# Swapping residues in a minibinder against a DUF2262 protein

The target is a DUF2262 domain-containing protein from Pseudomonadota.

Target sequence: MFELLRNIFKPKKRRTIEHPVLGELQLEQGSKGTFWLREAYFDGELTICVDTVGEALPSDAQVKFYQWVMSSIESIYKTVAVELESLHHNMQSKAVDAEWKKSFRLAGFDVPLEGNRNLSWELTFECLTDNSGHLYTCHFENGTLADVSIDT

Starting binder: MEVYEIEFDDGKYGLVLYPDYEDDDGEAEFVRVYFYDEEDGEYELVAVLEPEGPGKKYTRKEVKRLARKYARLLRKEGFSARISRKEKEEFLRR

Every structure and outcome here is a computer prediction, not a laboratory measurement.

## Trial 1: A71R

A71, in the binder's first helix, has no steady contact with the target. Swapping it for arginine is predicted to boost binding, and this design becomes the parent, the best so far and the base for further swaps. R71 lies against target L135, hydrogen-bonds to T137 and forms a salt bridge with D151, which binder R75 gives up. Arginine probably helps by reaching a surface that alanine cannot.

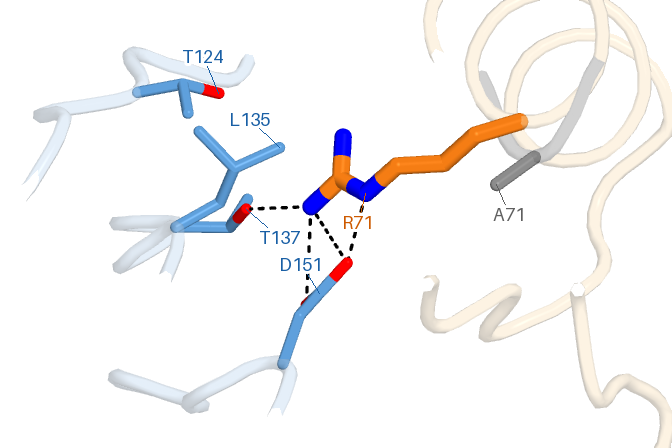
A71R, with the old side chain in gray, the new one in orange, and target T124, L135, T137 and D151 in blue. Dashes in these pictures mark polar contacts in a single prediction; only those that persist from model to model count as bonds in the text.

## Trial 2: R71M/R85T

Binder R71 engages target L135, T137 and D151, while R85, on the binder's fifth strand, only grazes target N131 and S132. The pair is predicted to destabilize the complex greatly, so the parent stays. M71 finds no steady partner, although T85 makes a backbone hydrogen bond with target T152. Losing R71's polar contacts is a plausible cause, but the two swaps cannot be separated here.

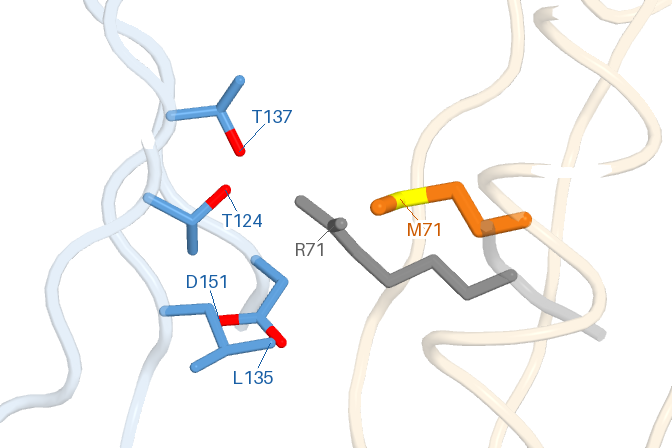
R71M beside target T124, L135, T137 and D151.

## Trial 3: R85Y

Binder R85, at the fringe of target N131 and S132, now changes alone. Affinity is expected to stay about the same, and the swap is not kept. The tyrosine rests against target S132, while binder I83 loses its packing with target D151. Position 85 apparently does not need a positive charge.

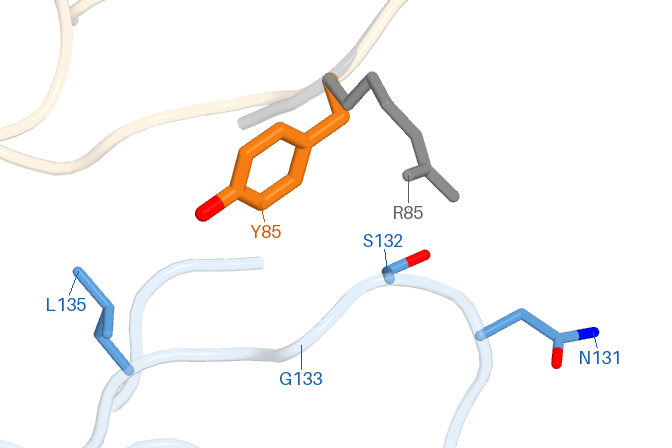
R85Y near target N131, S132, G133 and L135.

## Trial 4: R65K/R75K

In the binder's first helix, R65 touches target A40 and R75 forms a salt bridge with target E122. Making both lysine is predicted to diminish binding sharply, and the parent stands. K65 hydrogen-bonds to the backbone of target Y41 and F42, and K75 keeps the salt bridge. Elsewhere, binder R71 and K76 lose contact with target L135 and C49, respectively. These mixed changes do not clearly explain so large a drop, but they show that preserving charge is no guarantee.

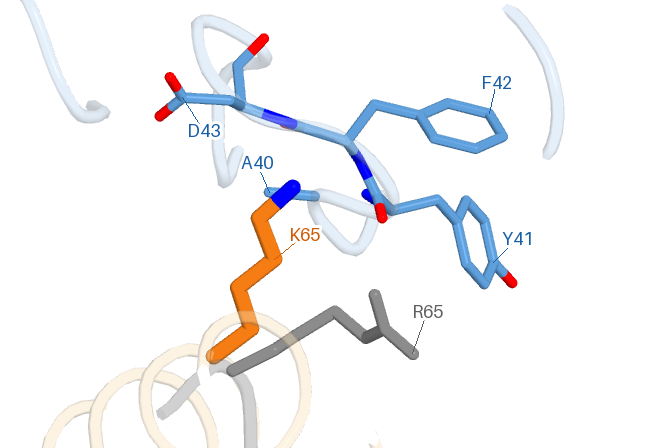
R65K with target A40, Y41, F42 and D43.

## Trial 5: R72N/A81N

R72, in the binder's first helix, lies against target T47 and C49 and forms salt bridges with D110 and E122. A81, in a binder loop, just brushes target D151. A large reduction in affinity is expected, and the pair is dropped. The variant cannot be placed reliably on the target, so there are no new contacts to read, and neither swap can be blamed alone.

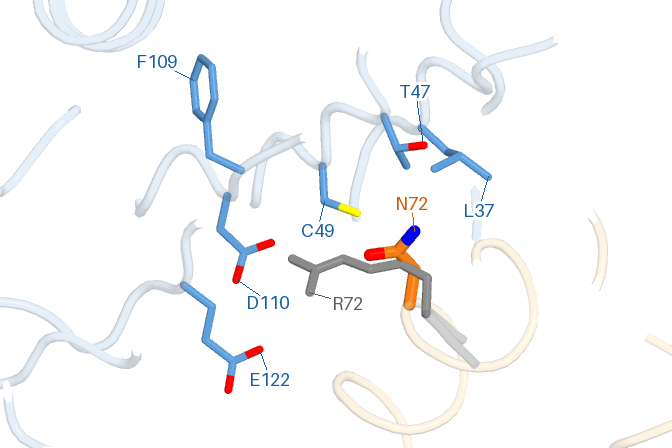
R72N among target T47, C49, D110 and E122.

## Trial 6: R82Y

On the binder's fifth strand, R82 sits against target D151. Tyrosine here is predicted to destabilize the complex severely, leaving the parent in place. The binder's position becomes uncertain. One possibility is that a flexible, positive side chain suits this acidic neighbor better than a neutral ring does.

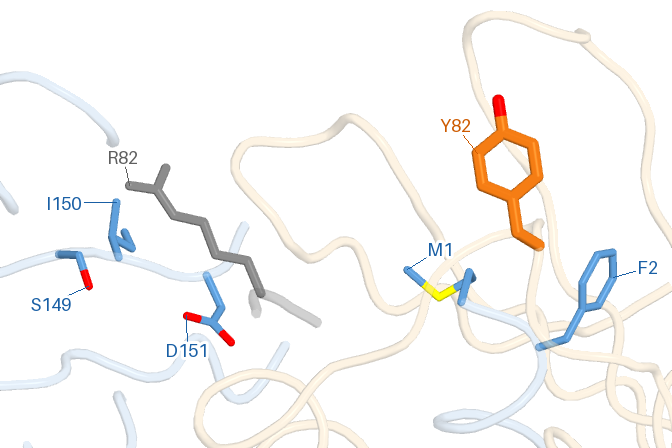
R82Y, laid onto the parent's pose, near target S149, I150 and D151.

## Trial 7: R72Y

This swap replaces binder R72, which contacts target T47, C49, D110 and E122. It is expected to reduce affinity and is not carried forward. Y72 still touches target C49 and hydrogen-bonds to D110, but both salt bridges are gone. A bulky, rigid ring may suit this largely polar patch poorly; the trial does not establish that charge is required.

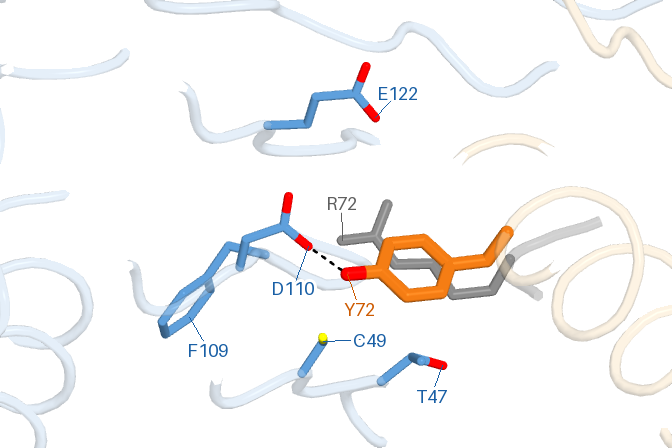
R72Y facing target T47, C49, D110 and E122.

## Trial 8: I83V/E89D

I83, on the binder's fifth strand, touches target D151 and hydrogen-bonds to it through the backbone. E89, in the binder's second helix, has no steady target contact. Together the swaps are predicted to stabilize the complex, and both enter the parent. V83 keeps the hydrogen bond, and D89 stays out of contact. Binder L15 now meets target L5, and binder R65 meets target F42. The benefit may be indirect, and neither swap can claim it alone.

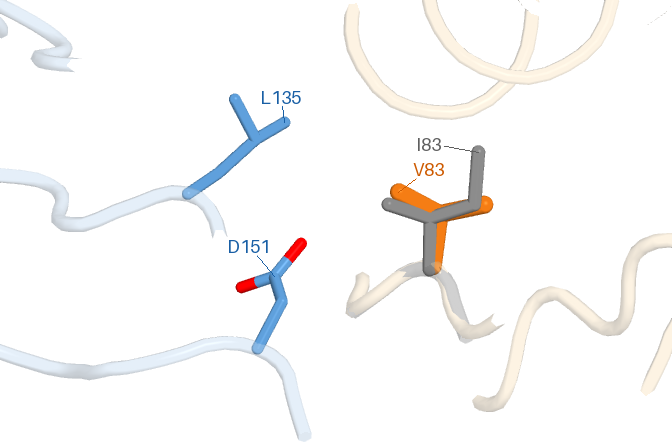
I83V next to target L135 and D151.

## Trial 9: L74F/K76A

Both positions lie in the binder's first helix. L74 skims target I8, while K76 lies along target F35 and C49 and forms a salt bridge with D51. The swaps are predicted to diminish binding greatly, so neither is kept. F74 reaches target L5, I8 and F9, and A76 touches target F35 and makes backbone hydrogen bonds with S31, K32 and G33. However, the whole binder shifts, and its F8 and L15 lose target M1 and L5. The larger ring, the missing salt bridge or both may unseat it.

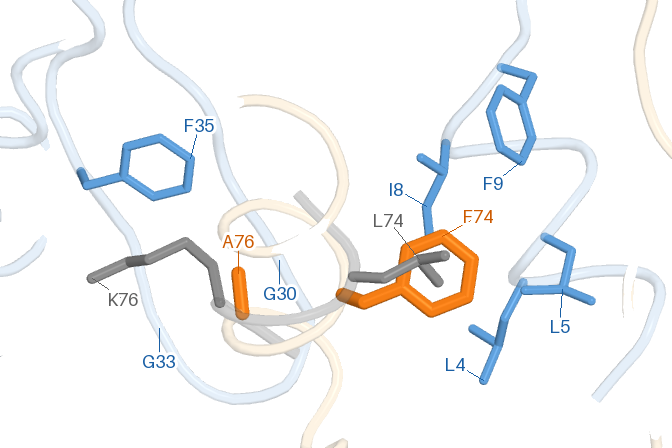
L74F/K76A with target L5, I8, F9, G33 and F35.

## Trial 10: R72N/F79L

In the current parent, R72 touches target C49 and pairs with D110, while the binder's loop residue F79 rests on target M1 and L4. This combination is expected to enhance affinity and becomes the parent. N72 and L79 make only glancing contact with target T47 and L4, respectively. Elsewhere some contacts go, but salt bridges appear from binder K61 to target D43 and from binder R65 to target E39.

Smaller side chains may let the helix settle differently. R72N also appeared in trial 5, so the difference seems to lie in the swaps that accompany it.

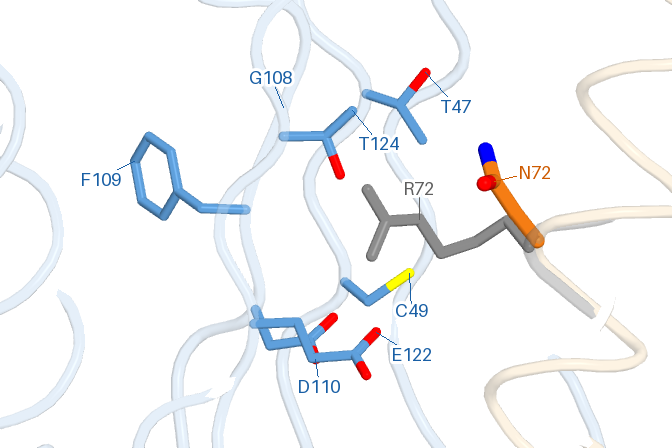
R72N near target T47, C49, D110, E122 and T124.

## Trial 11: E44R/K76E

E44, on the binder's fourth strand, touches target F2, and binder K76 contacts target F35, C49 and D51. Reversing both charges is predicted to destabilize the complex severely, and the parent is retained. No dependable arrangement of the two chains emerges. Repulsion between binder E76 and target D51 is a reasonable suspicion, though E44R may contribute.

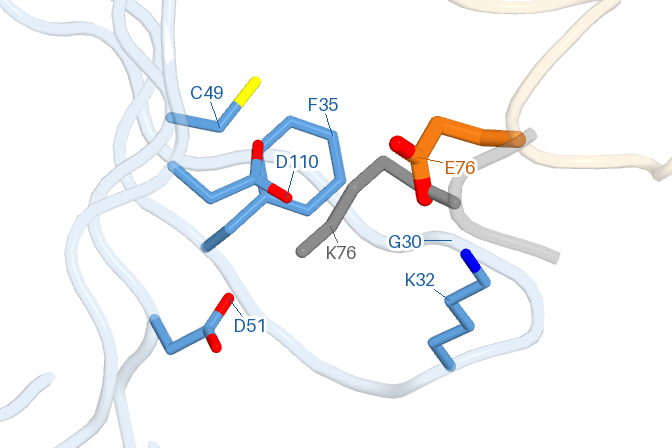
K76E beside target F35, C49, D51 and D110.

## Trial 12: R71K/E77N

Binder R71 contacts target L135, T137 and D151. Farther along the same helix, E77 nestles against target L4, G30 and S31, with hydrogen bonds to S31. The pair is expected to reduce affinity markedly and is set aside. K71 keeps the salt bridge to target D151 but loses L135 and T137, while N77 retains its predecessor's partners. Binder R65 and R68 also lose salt bridges. Lysine may be a poor substitute for arginine's broad hydrogen-bonding tip, although the shorter, neutral N77 could matter too.

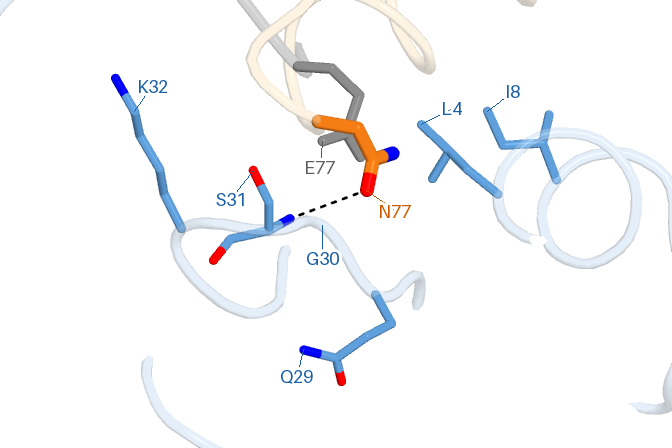
E77N with target L4, G30, S31 and K32.

## Trial 13: L74E

L74, in the binder's first helix, now sits against target I8. Glutamate is predicted to diminish binding drastically, so leucine stays. The variant's placement is too uncertain to give contacts. The likely cost is putting a charge against the target's hydrophobic helix, where it would shed water without gaining a partner.

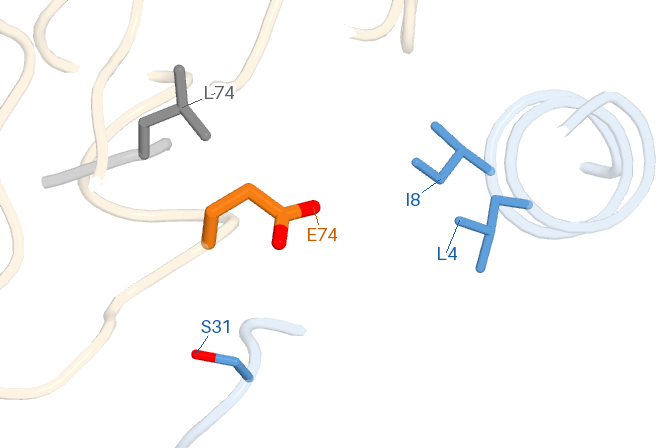
L74E near target L4, I8 and S31.

## Trial 14: V46I

V46, on the binder's fourth strand, touches target F2. With isoleucine, predicted binding is essentially unchanged, and the parent keeps valine. I46 contacts target L5 and F9 instead, apparently trading one hydrophobic contact for others of similar worth.

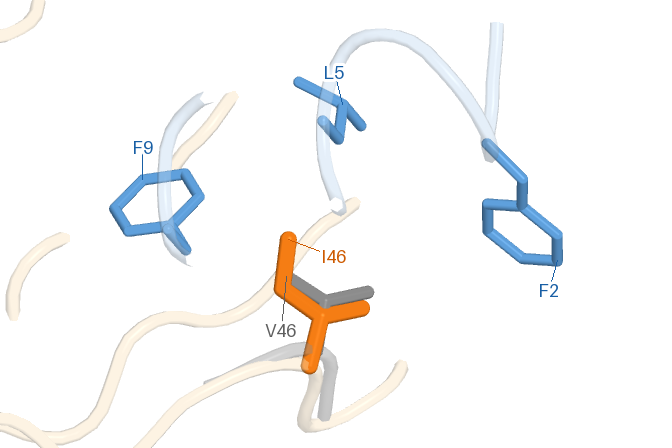
V46I alongside target F2, L5 and F9.

## Trial 15: L73V/E77I

In the binder's first helix, L73 leans on target F35, and E77 meets target L4, G30 and S31. These swaps are predicted to destabilize the complex greatly and are discarded. The modelled binder has no reliable position. Isoleucine cannot make side-chain hydrogen bonds, and both new residues branch close to the backbone, which helices tend to disfavor. Either effect could contribute.

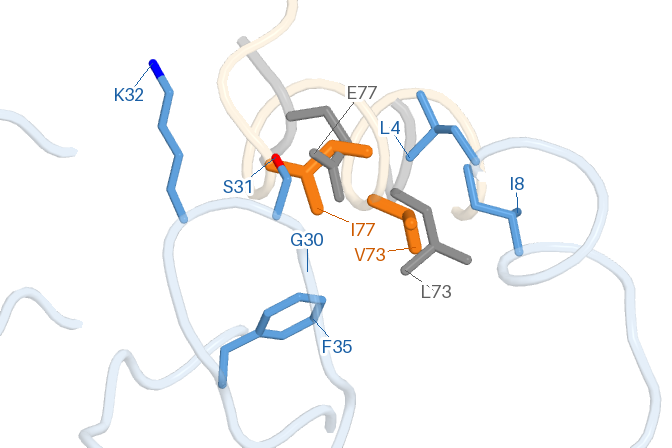
L73V/E77I with target L4, G30, S31 and F35.

## Trial 16: K76E/E77N

Binder K76 touches target F35 and C49 and pairs with D51, while binder E77 hydrogen-bonds to target S31. Changing both is expected to reduce affinity steeply, and the parent remains. The prediction offers no trustworthy contacts. Both variants carrying K76E behave this way, which fits repulsion from target D51, although neither isolates that swap.

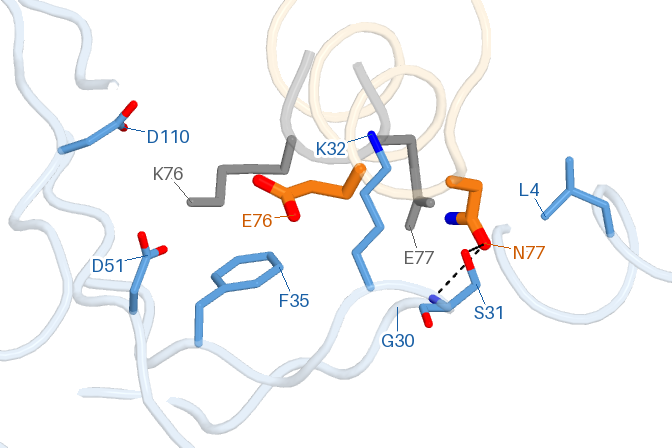
K76E/E77N among target G30, S31, F35 and D51.

## The resulting design

The best design is that of trial 10, carrying A71R/R72N/F79L/I83V/E89D. Together these swaps are predicted to boost binding greatly over the start, and the interface is modelled with confidence.

Final binder: MEVYEIEFDDGKYGLVLYPDYEDDDGEAEFVRVYFYDEEDGEYELVAVLEPEGPGKKYTRKEVKRLARKYRNLLRKEGLSARVSRKEKDEFLRR

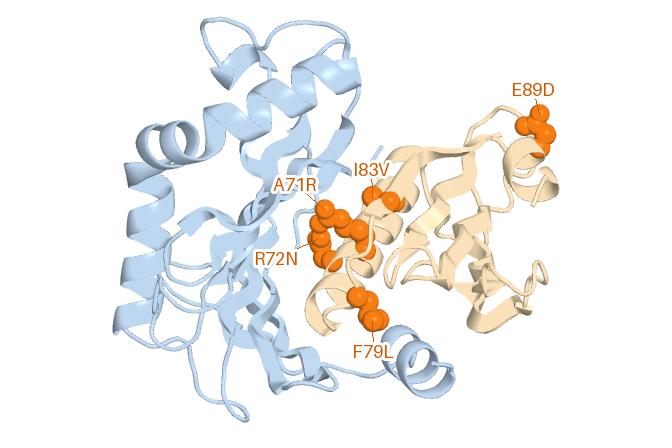
The whole final complex, with the target in pale blue, the binder in pale orange and side chains that differ from the start as orange spheres.

## What this target wants from a binder

The predictions favor a helix that presents long, positive side chains to the target's acidic residues. Binder K61 pairs with target D43, R65 and K69 with target E39, R68 with target E126, R75 with target E122, and K76 with target D51. Arginine at binder position 71 has the clearest support from a single swap, combining packing, a hydrogen bond and a salt bridge at target L135, T137 and D151.

They also favor hydrophobic cover for the target's N-terminal stretch from M1 to F9, supplied by binder F8, Y13, L15, V33, F35, A47, Y70 and L74, with either valine or isoleucine at 46. Binder L73 covers target F35, binder E77 hydrogen-bonds to target S31, and binder R82 and the V83 backbone hold target D151. Binder position 72 can be small and neutral, at least in the final combination.

On these predictions, the single swaps to avoid in the binder are glutamate at 74 and tyrosine at 72 or 82. Replacing R71, L73, K76 or E77, or turning both R65 and R75 into lysine, also looks unfavorable, though that evidence comes from paired swaps.